The target is a sulfurtransferase from a gammaproteobacterium, or possibly one domain of it, and the binder is a nanobody.

Target sequence: MLNHDKGLELNSKGYLINFAAWNKDFALQMAKEHSLELTECHWLIINFLRDYYLEFGIAPDAREIIKKLGKTIVSDMPCSKKRLESLFSNGGCKLACKIAGLPDCHCRGV

Starting nanobody: QVQLVESGGGLVQAGGSLKVSCAASGRSISAYLMAWFRQAPGKEREFVSGIGLFRSPEYADSVKGRFTISRDNTKNTVSLQMDSLKPEDTAVYYCAARIAGGGGLDRPEDFDYWGQGTQVTVSS

The site is mostly helical, taking in the target's Glu40 to Phe56 stretch along with Lys24, Lys68 and Leu69, plus loop residues Trp22 and Asp76 to Pro78. Numbering is sequential along each chain, without an antibody scheme. Every structure and binding effect here is a computational prediction, not a measurement.

Each trial mutates the nanobody's binding loops (CDR1 to CDR3) in the best design so far, called the parent sequence. The starting nanobody has no reliably modelled placement on the target, so its contacts are unknown.

## Trial 1

Is the effect of Phe54→Leu in CDR2 and Gly101→Pro in CDR3 positive, negative or null?

Null, by prediction. A smaller hydrophobic side chain and a stiffer backbone leave the placement unresolved, and neither is kept.

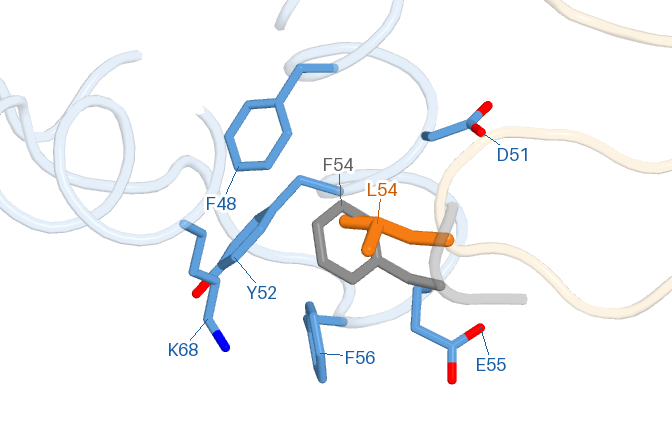
Phe54→Leu with target Phe48, Asp51 and Tyr52, showing the old side chain in gray, the new in orange and target residues in blue. These views use one predicted model apiece and draw its polar contacts as dashes; the text counts only contacts that most of the models share.

## Trial 2

Were the binder to carry Ser30→Ala in CDR1, Phe54→Pro and Gly102→Asn in CDR3, how would it fare?

Likely on par with the parent sequence, which stays. The model still cannot place the binder.

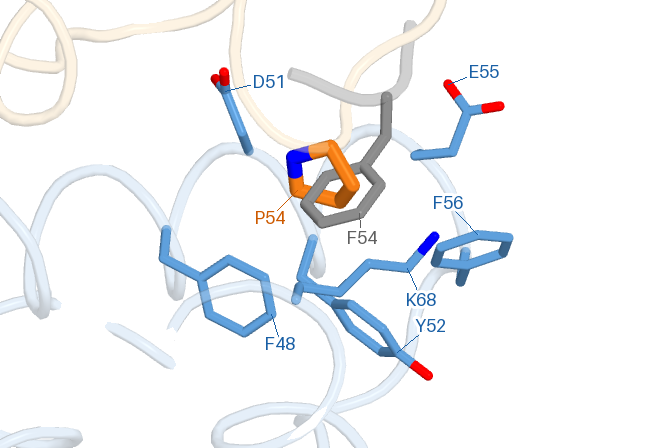
Phe54→Pro with target Phe48, Tyr52 and Phe56.

## Trial 3

Does the Ile99→Arg, Gly101→Ala variant, altered only in CDR3, show enhanced affinity?

No, predicted affinity is diminished, and the pair is dropped. Trading a hydrophobic side chain for a charge may hurt, but there are no dependable contacts to check.

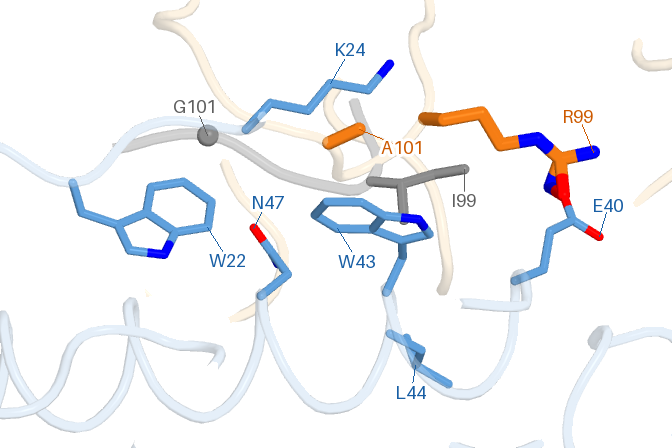
Ile99→Arg and Gly101→Ala with target Glu40, Trp43 and Asn47.

## Trial 4

Is the CDR2 variant Phe54→Arg, Arg55→Lys a weaker or stronger partner?

Weaker, the prediction suggests, so it is set aside. It loses an aromatic ring and adds positive charge, but its uncertain placement leaves the cause open.

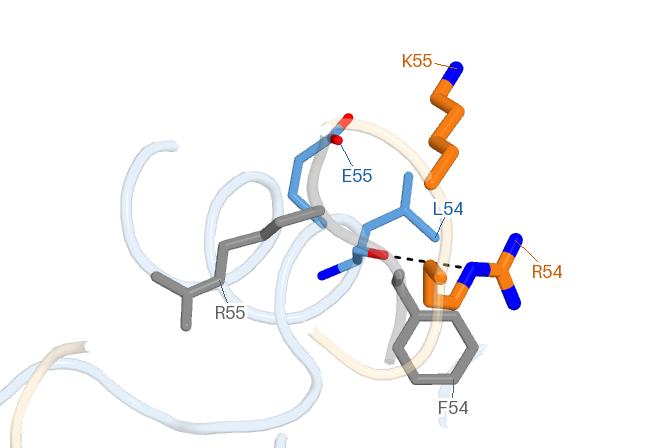
Phe54→Arg and Arg55→Lys with target Leu54 and Glu55, the old binder overlaid on the new pose.

## Trial 5

What effect do Leu53→Met and Phe54→Asn, neighbors in CDR2, have on affinity?

A negative one, as computed, and neither is kept. The loop becomes more polar, though no reliable contacts explain the loss.

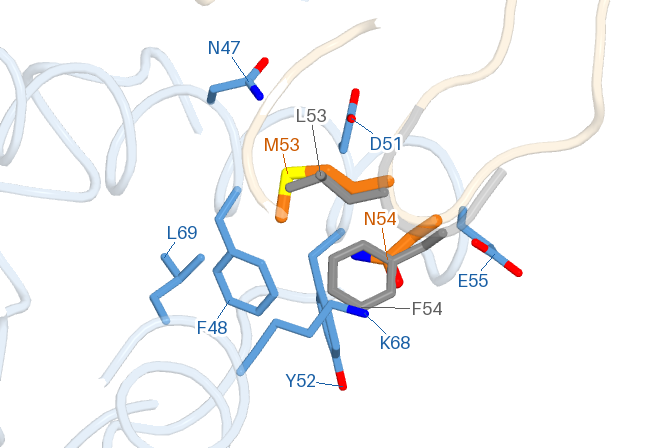
Leu53→Met and Phe54→Asn with target Phe48, Asp51 and Tyr52.

## Trial 6

How would the binder fare with Leu33→Ile in CDR1?

Likely on par with the parent sequence, which stands. Moving the side chain's branch point does not settle the placement.

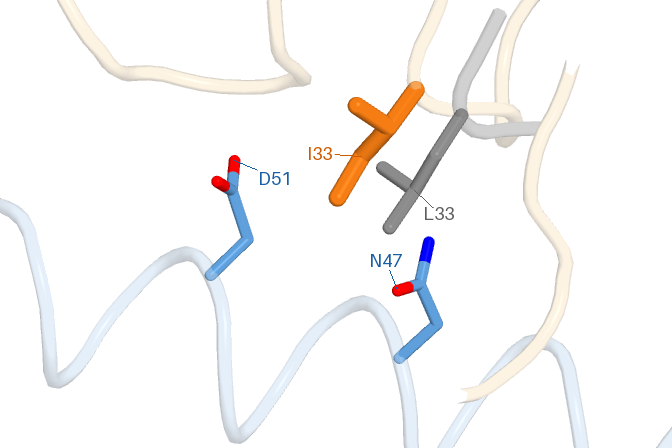
Leu33→Ile with target Asn47 and Asp51.

## Trial 7

Does combining Gly26→Arg in CDR1, Leu33→Ile and Phe54→Lys enhance affinity?

No, modelled affinity falls, and the set is dropped. Ile33 alone was neutral, so suspicion rests on the newly charged positions, with no trustworthy pose to separate them.

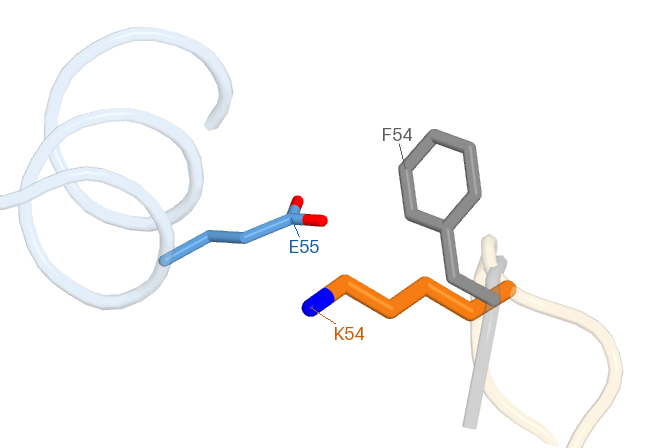
Phe54→Lys with target Glu55, the old binder overlaid on the new pose.

## Trial 8

Does Ser28→Arg in CDR1 make a weaker or stronger partner?

Apparently neither, by prediction. The added charge brings no definite placement and is not carried forward.

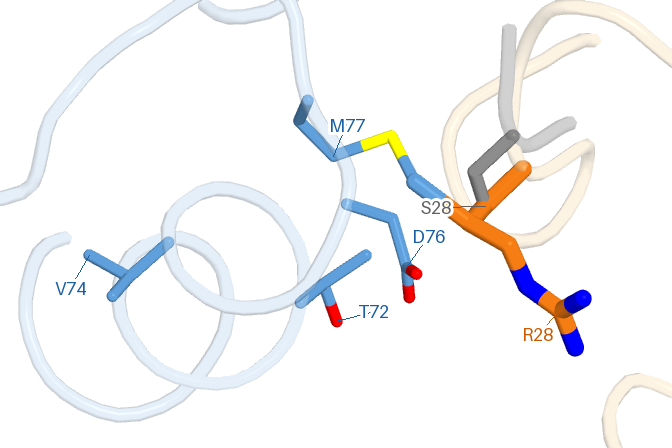
Ser28→Arg with target Thr72, Asp76 and Met77.

## Trial 9

Is the effect of Gly102→Gln in CDR3 positive, negative or null?

Null, as computed. Gln102 does rest against target Trp22 and Asn23, but this contact seems to add little, and the parent sequence stays.

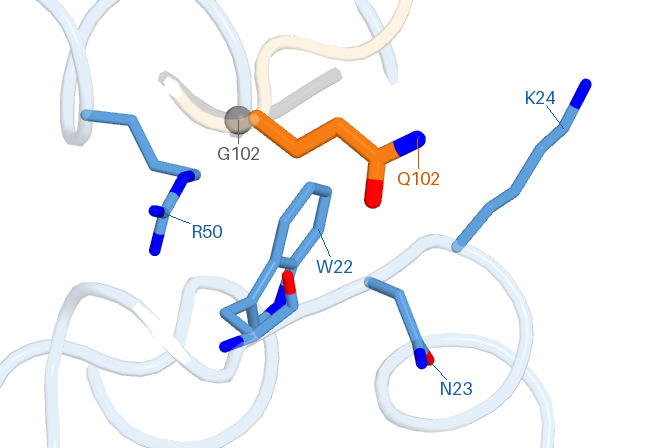
Gly102→Gln with target Trp22 and Asn23.

## Trial 10

Were the binder to carry Ala100→Arg in CDR3, how would it fare?

Likely better, and this becomes the parent sequence. The binder now has a credible placement, with Arg100 close to target Lys24. Like charges should repel, so that contact does not explain the gain.

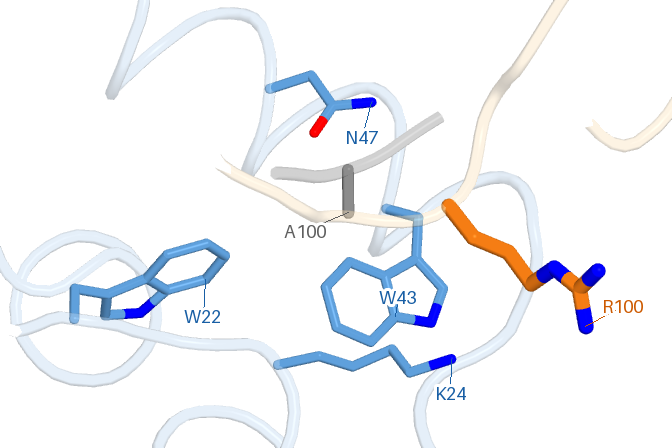
Ala100→Arg with target Lys24 and Trp43.

## Trial 11

Binder Tyr32 in CDR1 grazes target Glu40. Binder Phe54 lies against target Phe48, Asp51, Tyr52, Glu55 and Phe56, while Arg55 touches target Leu54 and forms a salt bridge with Asp51. Do Tyr32→Ser, Phe54→Ile and Arg55→Glu enhance affinity?

No, predicted affinity is diminished, and they are dropped. The placement becomes uncertain again. Glu55 on the binder would plausibly repel target Asp51, but losing the aromatic rings could matter too.

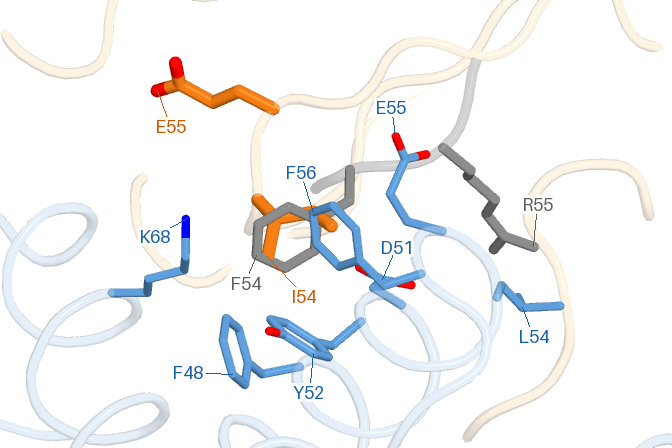
Phe54→Ile and Arg55→Glu with target Phe48, Asp51 and Tyr52.

## Trial 12

Binder Ser30 brushes target Thr72, and binder Gly101 lightly touches target Trp22, Lys24, Trp43 and Asn47. Is the Ser30→Gly, Gly101→Val variant a weaker or stronger partner?

Weaker, it appears from the model, and it is discarded. With the placement again unreliable, the contacts offer no explanation.

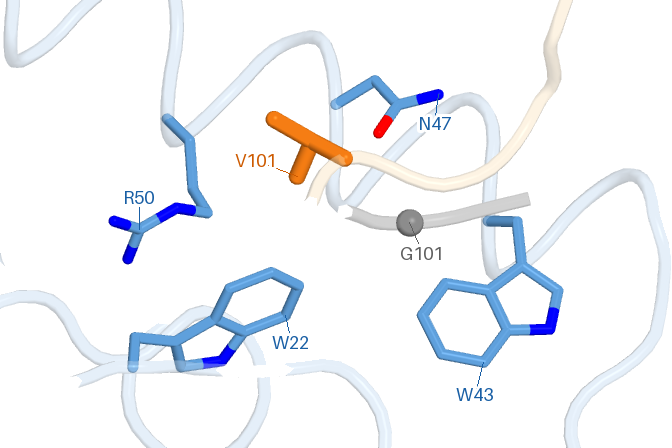
Gly101→Val with target Trp22, Trp43 and Asn47.

## Trial 13

Binder Leu33 skims target Asn47 and Asp51, binder Gly52 in CDR2 also skims Asp51, and binder Arg98 in CDR3 makes no lasting contact. What is the effect of Leu33→Pro, Gly52→Tyr and Arg98→Ser?

Positive, by prediction, and all three enter the parent sequence. Pro33 and Ser98 make no consistent contact, and binder Tyr52 only grazes target Asp51. Binder Arg55 gains packing against target Glu55, while Ile99 loses it against target Leu44. The benefit may come indirectly through loop shape.

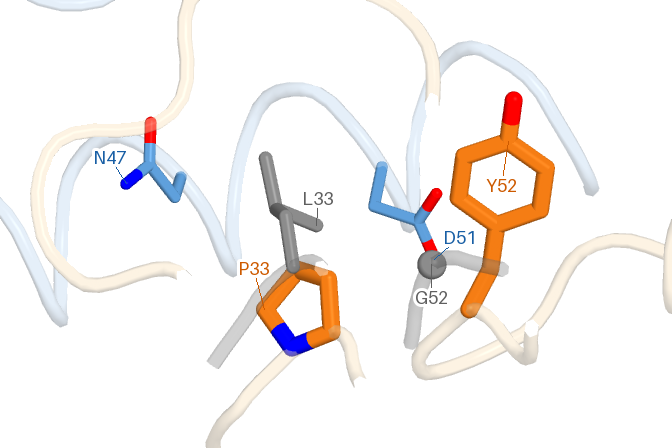
Gly52→Tyr and Leu33→Pro with target Asn47 and Asp51.

## Trial 14

Binder Ala31 in CDR1 just reaches target Leu44, Leu69 and Thr72, and binder Gly101 makes a backbone hydrogen bond to target Lys24. How would the binder fare with Ala31→Leu and Gly101→Leu?

Likely far better, and both are carried forward. Leu31 nestles against target Leu44 and Leu69, Leu101 makes its backbone bond to target Asn47 instead, and binder Phe54 gains contact with target Lys68. Burying leucine against leucines is an appealing explanation, though neither mutation is tested alone.

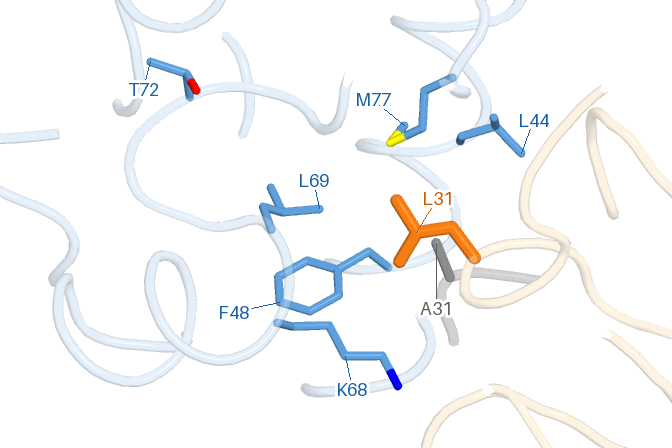
Ala31→Leu with target Leu44, Phe48 and Leu69.

## Trial 15

Binder Tyr52 now rests on target Asp51, Phe54 spans its largely aromatic patch, and Ser98 brushes target Leu44 and Asn47. Do Tyr52→Phe, Phe54→Leu and Ser98→Ala enhance affinity?

No, computed affinity is diminished, so the parent sequence stays. Phe52 only skims target Asp51, and Ala98 only target Asn47. Binder Leu54 keeps the backbone bond to target Asp51 but misses Phe56 and Lys68, and Leu31 shifts from target Leu69 to Thr72. Thinner packing may be responsible. Leu54 may have seemed harmless in trial 1 because that parent had no settled interface.

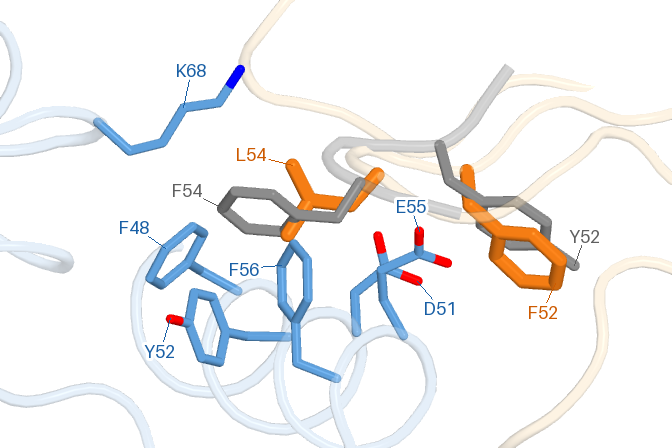
Phe54→Leu and Tyr52→Phe with target Asp51, Phe56 and Lys68.

## Trial 16

Binder Ser28 grazes target Asp76, and Ser98 still brushes target Leu44 and Asn47. Is the Ser28→Thr, Ser98→Met variant a weaker or stronger partner?

Stronger, the prediction indicates, and it becomes the parent sequence. Thr28 hydrogen-bonds to target Asp76, while Met98 only skims target Asn47. Binder Leu101 now packs against that asparagine, and Arg27 leaves target Pro78. Either the new bond or a better-seated CDR3 could contribute.

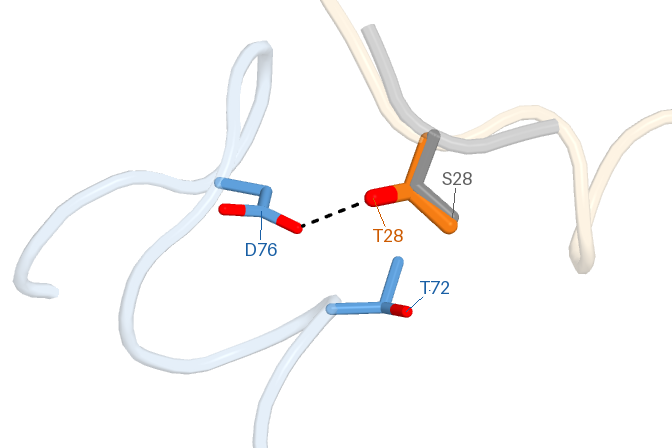
Ser28→Thr with target Thr72 and Asp76.

## Trial 17

In CDR1, Arg27 forms a salt bridge with target Glu40 and leans on Met77. Binder Tyr32 hydrogen-bonds to the same glutamate and packs against target Leu44. What is the effect of Arg27→Lys and Tyr32→Ile?

Negative, as modelled, and both are dropped. Lys27 merely brushes target Asp76, and Ile32 makes no lasting contact. Binder Leu101 gains packing on target Trp22, but CDR3 loses contacts with target Lys24, Trp43 and Asn47. Releasing Glu40 probably loosens the interface: lysine keeps the charge but lacks arginine's broad bonding group, and isoleucine has no hydroxyl.

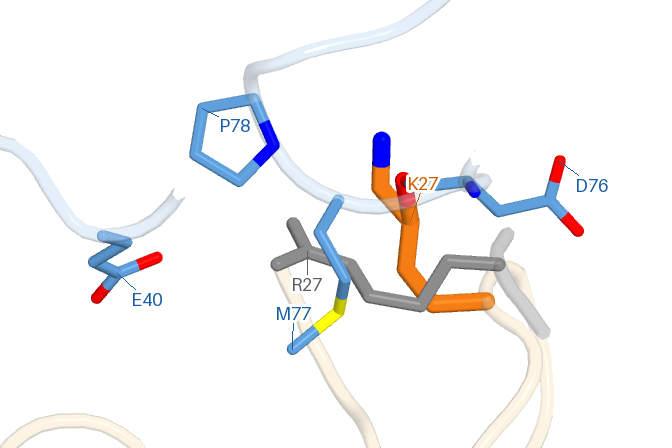
Arg27→Lys with target Glu40, Asp76 and Met77.

## Trial 18

Binder Thr28 bonds to target Asp76, while Gly103 and Glu109 in CDR3 make no regular contact. How would the binder fare with Thr28→Ser, Gly103→Asp and Glu109→Ser?

Likely on par with the parent sequence, which is retained. Ser28 only grazes target Asp76, Asp103 and Ser109 stay off the target, and binder Leu31 and Leu53 gain contacts with target Asn47. The Asp76 bond therefore seems dispensable, or its loss is offset.

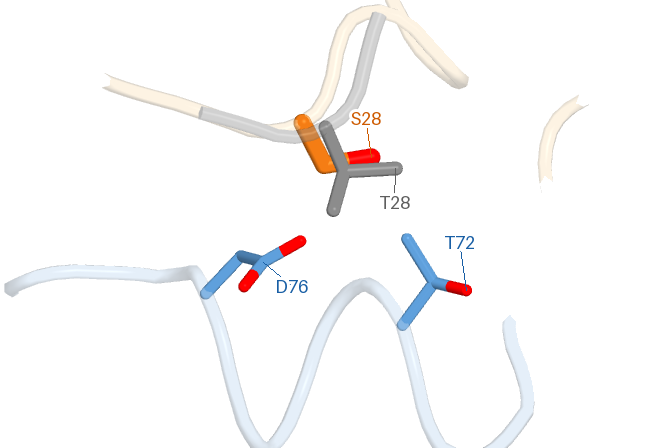
Thr28→Ser with target Thr72 and Asp76.

## Trial 19

Binder Phe54 covers target Phe48, Asp51, Tyr52, Glu55, Phe56 and Lys68. Binder Arg100 lies against target Trp43 and Lys24, with a backbone hydrogen bond to the lysine. Do Phe54→Asn and Arg100→Glu enhance affinity?

No, predicted affinity is greatly diminished, and both are rejected. Asn54 adds a hydrogen bond to target Asp51 but packs only there and on target Tyr52. Glu100 keeps its packing and trades the backbone bond for a salt bridge with target Lys24. The new polar contacts probably cannot repay the lost aromatic packing, although Glu100 may share the blame.

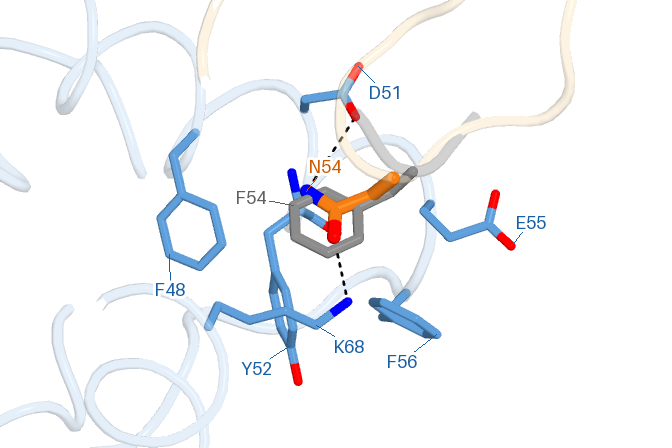
Phe54→Asn with target Phe48, Asp51, Tyr52 and Phe56.

## What the predictions favor

The best design comes from trial 16, with a confidently modelled interface and far better predicted binding than the start. It carries Ser28→Thr, Ala31→Leu, Leu33→Pro, Gly52→Tyr, Arg98→Met, Ala100→Arg and Gly101→Leu.

Final nanobody: QVQLVESGGGLVQAGGSLKVSCAASGRTISLYPMAWFRQAPGKEREFVSGIYLFRSPEYADSVKGRFTISRDNTKNTVSLQMDSLKPEDTAVYYCAAMIRLGGGLDRPEDFDYWGQGTQVTVSS

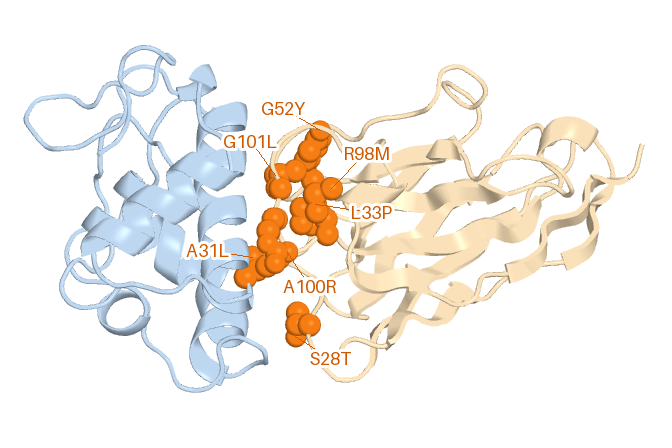
The whole final complex, with the target pale blue, the binder pale orange and side chains that differ from the start as orange spheres.

The predictions favor hydrophobic packing flanked by partners for the target's acidic residues. Binder position 54 suits a large aromatic ring over target Phe48, Tyr52 and Phe56, and position 31 suits leucine against target Leu44 and Leu69. Target Glu40 is held by binder Arg27 and the hydroxyls of Tyr32 and Tyr113. Target Asp51 takes a salt bridge from binder Arg55 and hydrogen bonds from the CDR2 backbone.

In CDR3, the models favor Ile99 and Arg100 against target Trp43, with Leu101 at target Asn47. Only Arg100 shows its benefit in isolation, so the other preferences are inferences from contacts and combined mutations.

The predictions argue against smaller or polar residues at binder position 54, an acid at 55, and removing the partners of target Glu40. They also caution against accepting a new salt bridge or hydrogen bond at the cost of broad packing.